Biochemist: The target is a HicB-like antitoxin domain-containing protein from Coriobacteriales, possibly just one domain of it. The site covers an acidic helix with hydrophobic patches, plus neighbouring strands and loops.

The target sequence is MRCTHPAIFEKNELGGYSIHFPDLPECYTDGDSFEDVIEMASEAMELVVESYVDNGRPLPLPSLDCNPPEGKRLVYITSICAASGTA

The starting antibody Fv is VH: QVQLVQSGAEVKETGESLNISCKVSGNSFTARLISWVRQMPGNGLEWMGRINIRSSYTNYRPSFQGHVTISADKSTSTAYLQWRSLKASDTAMYYCARPGMPDPGSYFSLGRLLIWGQGTMVTVSS VL: EIVMTQSPLTLPVTPGAPASISCRSSQSRVHSGGNSYLDWYLQKPGQSPQLLIYLASNRLSGVPDRFSGSGSGTDFTLKISRVEAEDVGVYYCMQSSSSADFGQGTRLEIK

Predicted starting complex, target first:
């Protein structure tokens, strides 16, 4: 199954990028390049969503109308994620 | 309980190829990211790279890029570390490790190495 | 790449005495929410490394409370309030990012 969530990324102090998810506050990562941080974000989101499912936590709905803070950018991250299995 | 079980110790000669493995045992849905860590004799730990077993997306420390190959077989939940041609300087202990989910409500980090394999000693004689 | 520098590299300690290990990173690793992506590992003799402390100050479940971590920005400290024989080994700080960066290690020894 595919999940999509908004993410906010920005340049960090190391000359790379940091990225976080407004809907998934546990989900934070960085990378040395834009491509790197997007791949790291996809991998991190996949694991965090799995943790929601494994712990019977309801997965937050994606916030589709996010406005990034000034100087930051919005991307949408899609990854393969575990289906809801909490029955 | 998730465990990482590595292949046995290897004694090789310079120029030989080698493939060592790290198998995820247990209920393995959560064990997608495997890192490889090198420890040369008498030295500290060096992160070599990481693979997502499901997608095969691989991230290398630049000093290891092109010197080893990290790969996986998702059907067996196994990660591999491979050399085309071993050098004496490849003599080291090699660990696989993975992130875990910390306690509920904790921030997650892909680099946090919670679960470790037992290590594979590789000895390369010239 | 972030250089992690530990001090001291060898730390002989009398049983029951406190111990303190310093770790300095070449770049600040405080991200949104004030979290420091700095972990501490112990490698006991003949064993695989094990995680002790994550996010600078959080003890992993099962780690004795005599271990504590502190610091932020570029300066971090691991303290052991009363060293026991089972604490012998090499302690590593590690900066987690897209590529992990370990310090050189600090060998804790009983004198």
């Amino acid at each position: 199954m595919r999940c999509t969530h908004p993410a906010i990324f920005e340049k960090n102090e190391l000359g790379g990028y940091s990225i976080h998810f407004p809907d998934l506050p546990e989900c934070y990562t960085d990378g040395d390049s834009f491509e790197d941080v997007i791949e790291m974000a996809s991998e991190a989101m996949e694991l965090v969503v799995e943790s929601y499912v494994d712990n019977g936590r309801p997965l937050p709905l994606p916030s589709l109308d996010c406005n990034p803070p000034e100087g930051k950018r919005l991307v949408y991250i899609t990854s393969i994620c575990a289906a809801s299995g909490t029955a | 309980q998730v465990q990482l079980v590595q292949s046995g110790a290897e004694v090789k000669e310079t120029g030989e190829s080698l493939n060592i493995s790290c198998k995820v045992s247990g209920n393995s849905f959560t064990a997608r990211l495997i890192s490889w860590v090198r420890q040369m004799p008498g030295n500290g730990l060096e992160w070599m790279g990481r693979i997502n077993i499901r997608s095969s997306y691989t991230n290398y420390r630049p000093s290891f890029q092109g010197h080893v190959t990290i790969s996986a077989d998702k059907s067996t939940s196994t990660a591999y570390l491979q050399w085309r041609s071993l050098k004496a300087s490849d003599t080291a202990m090699y660990y696989c490790a993975r992130p875990g989910m910390p306690d509920p409500g904790s921030y997650f980090s892909l680099g946090r190495l919670l679960i470790w394999g037992q290590g594979t000693m590789v000895t390369v004689s010239s | 790449e972030i250089v992690m520098t530990q001090s001291p590299l060898t730390l002989p300690v009398t049983p029951g005495a406190p111990a303190s290990i310093s770790c300095r990173s070449s770049q600040s690793r405080v991200h949104s929410g004030g979290n420091s992506y700095l972990d501490w590992y112990l490698q006991k003799p003949g064993q695989s490394p094990q995680l002790l402390i994550y996010l600078a100050s959080n003890r992993l479940s099962g780690v004795p409370d005599r271990f504590s971590g502190s610091g932020s920005g570029t300066d971090f400290t691991l303290k052991i309030s009363r060293v026991e024989a089972e604490d012998v080994g090499v302690y590593y700080c590690m900066q987690s990012s897209s590529s992990a960066d370990f310090g050189q290690g600090t060998r804790l020894e009983i004198k």

How are designs judged?

Structural biologist: All structures and binding verdicts here are computed, with no experiment behind them. Numbering is sequential along each chain, rather than following an antibody scheme.

Biochemist: What happens with heavy-chain A31G/M101L and light-chain S32V/Y37F?

Structural biologist: They are expected to enhance affinity, and this becomes the working design. Heavy-chain L101 in CDR-H3 keeps target L47 and trades S51 for E50 and D54. Light-chain V32 in CDR-L1 packs against target H20 and Y28, which serine only grazes, and makes a backbone hydrogen bond to Y28. Light-chain F37 keeps target Y28, while heavy-chain G31 has no steady contact. Added hydrophobic packing may explain the gain.

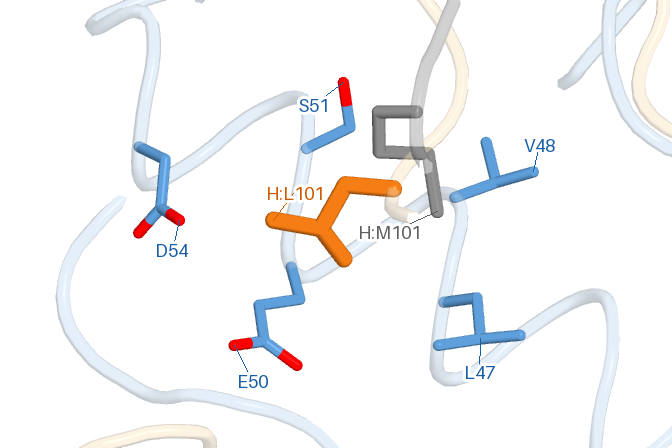
Heavy-chain M101L, with the old side chain gray, the new one orange, and target residues including L47, E50 and D54 blue. The close-ups each come from a single predicted structure, whose polar contacts are dashed; the description keeps to bonds found in a majority of the models.

Biochemist: And heavy-chain F108W/S109Q with light-chain Q27Y?

Structural biologist: The ranking hardly moves, so the working design stays. Like phenylalanine, heavy-chain W108 pairs backbones with target E26 and lies against A44, L47 and V48. Heavy-chain Q109 reaches target Y28 and light-chain Y27 adds E13, but losses elsewhere at target L47 and L14 may offset that.

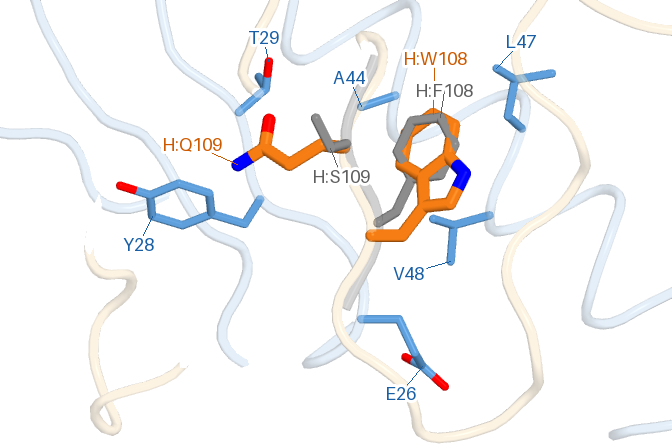
Heavy-chain F108W/S109Q near target E26, Y28, A44, L47 and V48.

Biochemist: What about heavy-chain L33I/Y57F/L101I and light-chain F37R?

Structural biologist: The modelled interaction gets weaker, and they are dropped. Light-chain R37 exchanges packing on target Y28 for a salt bridge to D30. On the heavy chain, I33 adds target L47, F57 cannot hydrogen-bond to D36, and I101 shifts to V48 and S51. Neighbouring heavy-chain P102 loses its hold on the helix, which may matter.

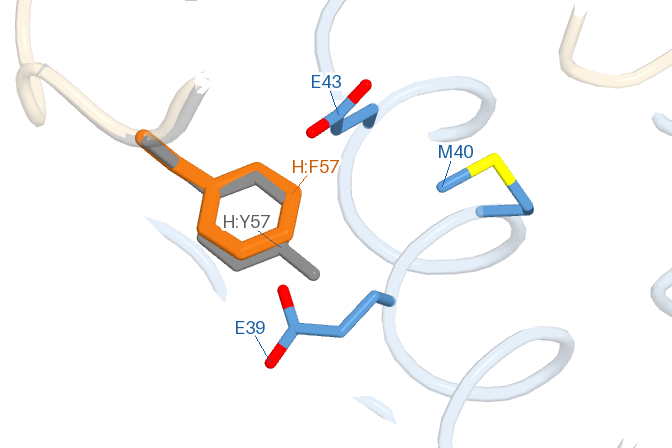
Heavy-chain Y57F near target E39, M40 and E43, with the old binder laid onto the new pose.

Biochemist: How does heavy-chain R32N/L110G/G111K/L114D fare?

Structural biologist: It is expected to be a much stronger binder and becomes the working design. In CDR-H3, G110 gives up leucine's packing on target M40, E43 and A44, while K111 gains M40 and meets D30 through a salt bridge and a hydrogen bond to its backbone. In CDR-H1, N32 replaces a salt bridge to target E46 with hydrogen bonds to E46 and E43. Heavy-chain D114 makes no steady contact. Removing bulk may let the loops settle better, though no mutation is isolated.

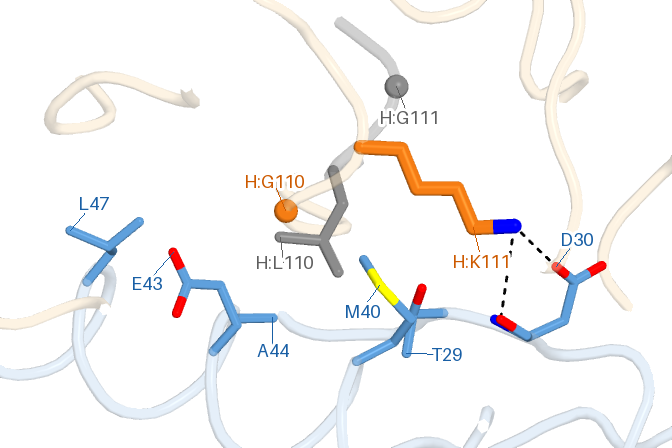
Heavy-chain L110G/G111K near target D30, M40, E43 and A44.

Biochemist: What comes of heavy-chain Y57I/L101I/Y107F and light-chain L55E?

Structural biologist: Predicted affinity is about level, and nothing is kept. On the heavy chain, I57 loses target E35 and D36, I101 loses L47 and D54, and F107 retains E26 and Y28. Light-chain E55 gains a hydrogen bond to target Y28, perhaps compensating.

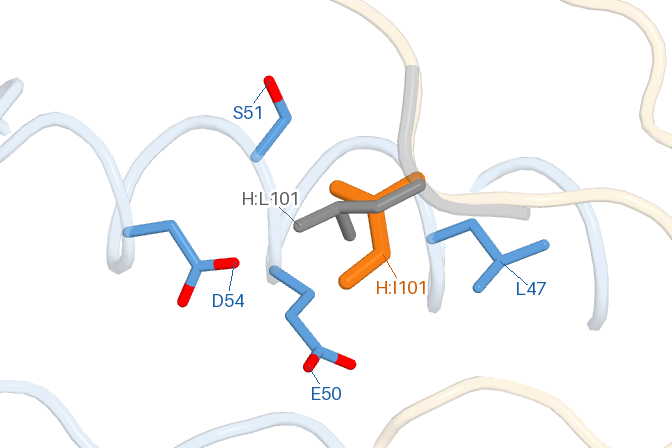
Heavy-chain L101I beside target L47, E50, S51 and D54.

Biochemist: And a step with heavy-chain P99G/P102V/S109P and light-chain F37P?

Structural biologist: It ranks far lower and is discarded. Heavy-chain G99 largely lets go of target E43 and L47, and V102 keeps its packing but loses the backbone hydrogen bond to S51. Heavy-chain P109, lacking an amide hydrogen, no longer bonds to target T29. Light-chain P37 abandons target Y28, T29 and D30. Moving prolines around probably reshapes the loops too.

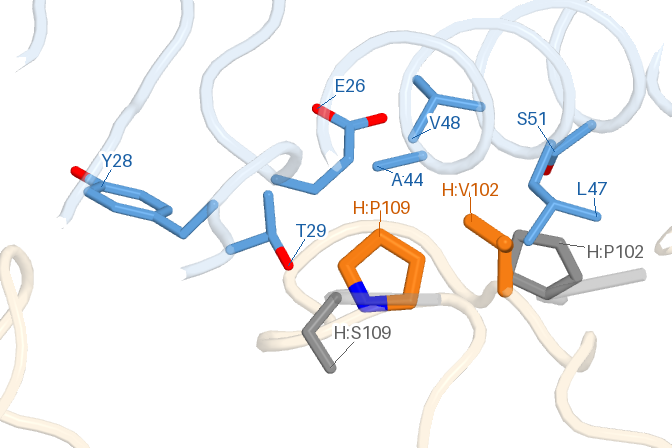
Heavy-chain P102V/S109P near target T29, A44, L47, V48 and S51.

Biochemist: What do heavy-chain N32S/Y107P/K111G and light-chain H31R do?

Structural biologist: The modelled interaction is essentially unchanged, as is the working design. Heavy-chain S32 loses target E46, P107 loses E26, and G111 loses D30. Light-chain R31 now forms a salt bridge to target D30, so that carboxylate may accept a partner from either chain.

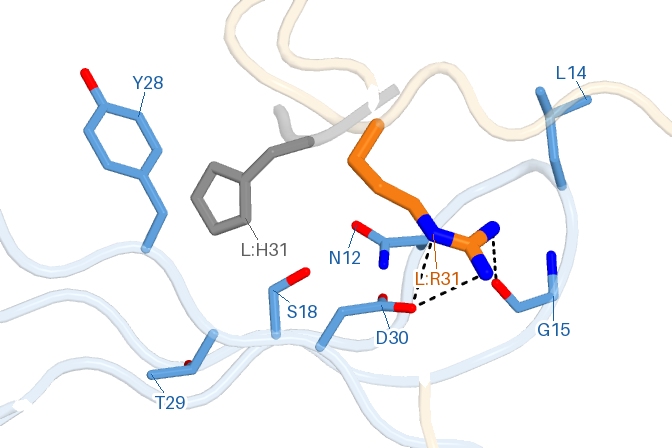
Light-chain H31R near target N12, S18 and D30.

Biochemist: And heavy-chain D103E/S109N with light-chain H31R/V32I?

Structural biologist: The design ranks about the same and is set aside. Light-chain R31 again pairs with target D30, and I32 moves from S18 to H20 and Y28. Heavy-chain N109 preserves the backbone bond to target T29, and E103 still only brushes S51. With heavy-chain K111 present, another positive charge near target D30 may be redundant.

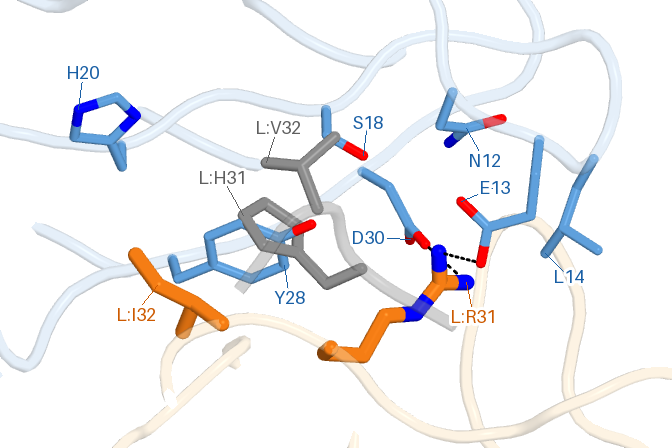
Light-chain H31R/V32I near target S18, H20, Y28 and D30.

Biochemist: How about heavy-chain F29S and light-chain R29I/S99K?

Structural biologist: This version is more likely to bind, by the model, and becomes the working design. Heavy-chain S29 surrenders packing on target L47 and E50, and light-chain I29 loses L14 and salt bridges to D30 and D32. However, light-chain K99 in CDR-L3 gains a salt bridge and backbone hydrogen bond to target D32. Heavy-chain R50 now pairs with target D36 and heavy-chain N59 with D32, although heavy-chain K111 loses its salt bridge. Better-placed charges may outweigh the losses.

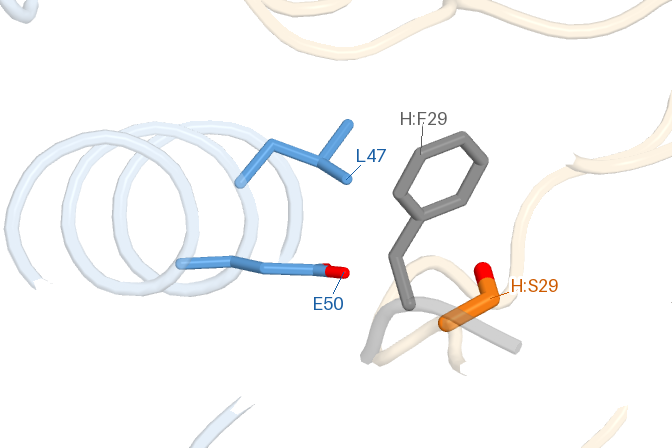
Heavy-chain F29S beside target L47 and E50.

Biochemist: What is the result of heavy-chain S55R/L101R and light-chain S28V/F37W?

Structural biologist: They are expected to reduce affinity and are not kept. Heavy-chain R55 and R101 form salt bridges to target E39 and D54 respectively, but R101 leaves L47. Light-chain V28 and W37 keep their old contacts. Exposed ion pairs compete with water and may not repay the lost packing.

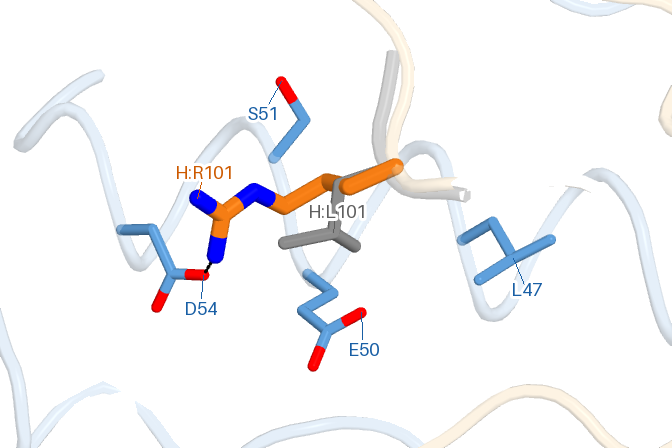
Heavy-chain L101R near target L47, E50, S51 and D54.

Biochemist: And heavy-chain S29T/N59F/F108Y with light-chain N35F?

Structural biologist: A weaker binder is expected, so the working design stands. Heavy-chain F59 merely packs where asparagine hydrogen-bonds to target D32 and D36, and light-chain F35 likewise loses a bond to Y28. Heavy-chain T29 has no steady contact. Heavy-chain Y108 keeps its contacts, but its hydroxyl may suit a hydrophobic patch poorly.

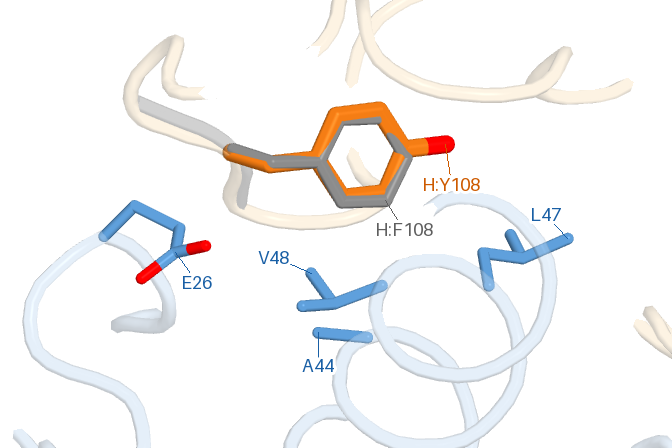
Heavy-chain F108Y near target E26, A44, L47 and V48.

Biochemist: Where does heavy-chain S28L/S55G/P99T/L101M land?

Structural biologist: It ranks much lower and is dropped. Heavy-chain T99 slips off target L47, while M101 keeps L47 and swaps E50 for S51. Heavy-chain positions 28 and 55 are marginal before and after. Heavy-chain T30 and L33 lose hydrogen bonds to target E50 and E43, suggesting that the proline supports the surrounding loops.

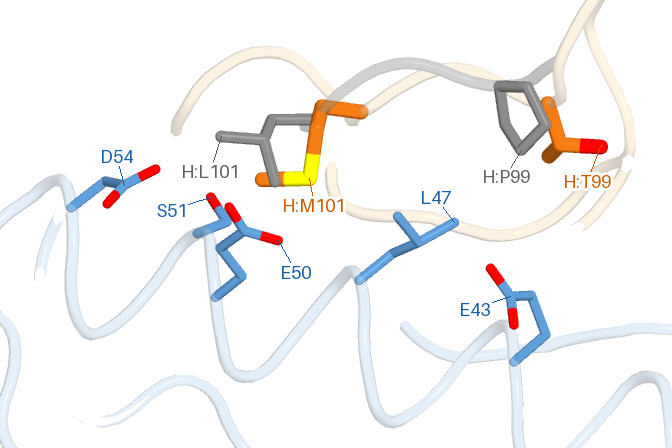
Heavy-chain L101M/P99T near target E43, L47, E50 and S51.

Biochemist: What follows from heavy-chain Y57F/G105R and light-chain K99H?

Structural biologist: The modelled interaction gets far weaker, and none is retained. Light-chain H99 loses the salt bridge to target D32. Heavy-chain F57 loses the bond to target D36, though isoleucine there loses it too in a step with no net cost. Heavy-chain R105 makes no steady contact, and may strain a turn that suits glycine.

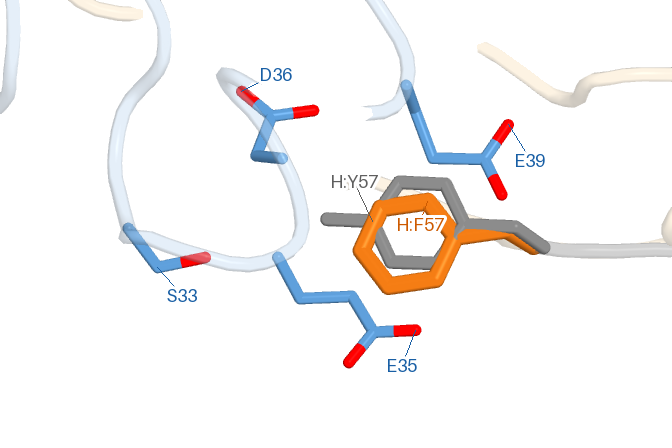
Heavy-chain Y57F beside target E35, D36 and E39.

Biochemist: And heavy-chain R98Y/P102G with light-chain S97N?

Structural biologist: By the model, this is much less likely to bind, so it is discarded. Heavy-chain G102 keeps the backbone bond to target S51 but loses packing on L47, V48 and S51. Heavy-chain position 98 still only skims target L47, and light-chain N97 gains L14 and D30. Since valine at heavy-chain 102 also accompanies a large drop, proline's rigidity may matter alongside its packing.

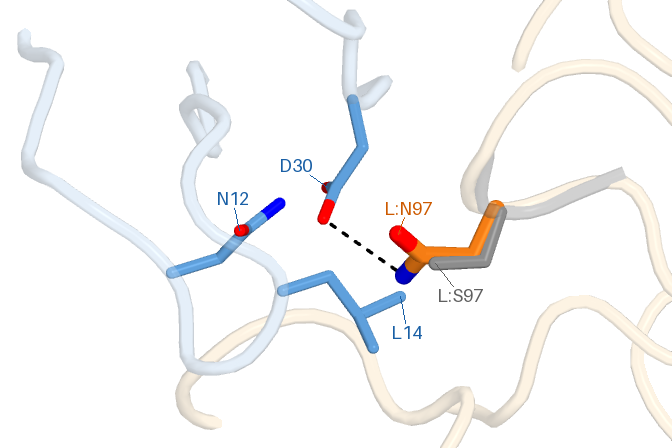
Light-chain S97N near target N12, L14 and D30.

Biochemist: What about heavy-chain S28Y/R54N/Y107W/K111R?

Structural biologist: The ranking is much the same, and the working design stays. Heavy-chain Y28, W107 and R111 reproduce the old contacts. Heavy-chain N54 loses the salt bridge to target E46 and contacts with S79 and I80. The contacts do not explain why that costs so little.

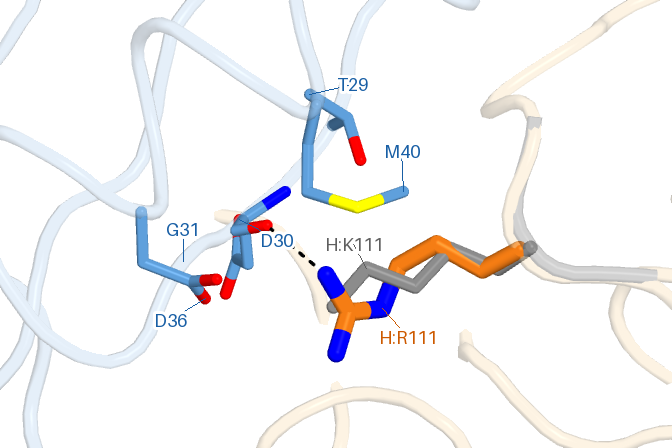
Heavy-chain K111R near target D30 and M40.

Biochemist: Which design is best overall?

Structural biologist: The one from step nine, which ranks far above the start and has a confidently predicted interface. It carries heavy-chain F29S/A31G/R32N/M101L/L110G/G111K/L114D and light-chain R29I/S32V/Y37F/S99K.

Its sequence is VH: QVQLVQSGAEVKETGESLNISCKVSGNSSTGNLISWVRQMPGNGLEWMGRINIRSSYTNYRPSFQGHVTISADKSTSTAYLQWRSLKASDTAMYYCARPGLPDPGSYFSGKRLDIWGQGTMVTVSS VL: EIVMTQSPLTLPVTPGAPASISCRSSQSIVHVGGNSFLDWYLQKPGQSPQLLIYLASNRLSGVPDRFSGSGSGTDFTLKISRVEAEDVGVYYCMQSSSKADFGQGTRLEIK

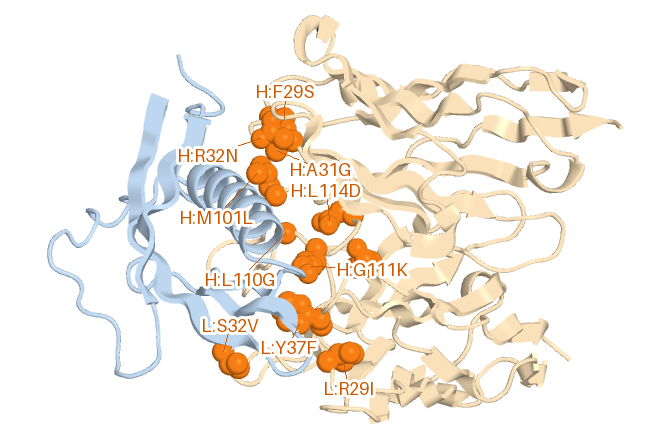
The final complex, with the target pale blue, the binder pale orange, and side chains that differ from the start as orange spheres.

Biochemist: So what does this target want?

Structural biologist: Mutations come in groups, so individual preferences are inferred. The predictions favor hydrophobic cover for target A44, L47 and V48 from heavy-chain P99, L101, P102 and F108, with tryptophan apparently tolerated at 108. Along the target strand around Y28, they favor backbone hydrogen bonds from heavy-chain 108 and 109, and packing from light-chain F37. Glycine at heavy-chain 110 beside lysine or arginine at 111 suits target D30 and M40.

The acidic residues appear to want well-placed partners: light-chain K99 for target D32, heavy-chain R50 and N59 for D36, and small polar heavy-chain T30 and N32 for E50 and E46. The predictions argue against replacing heavy-chain P99 or P102, swapping hydrogen-bonding asparagines for phenylalanine, and trading hydrophobic packing for extra salt bridges.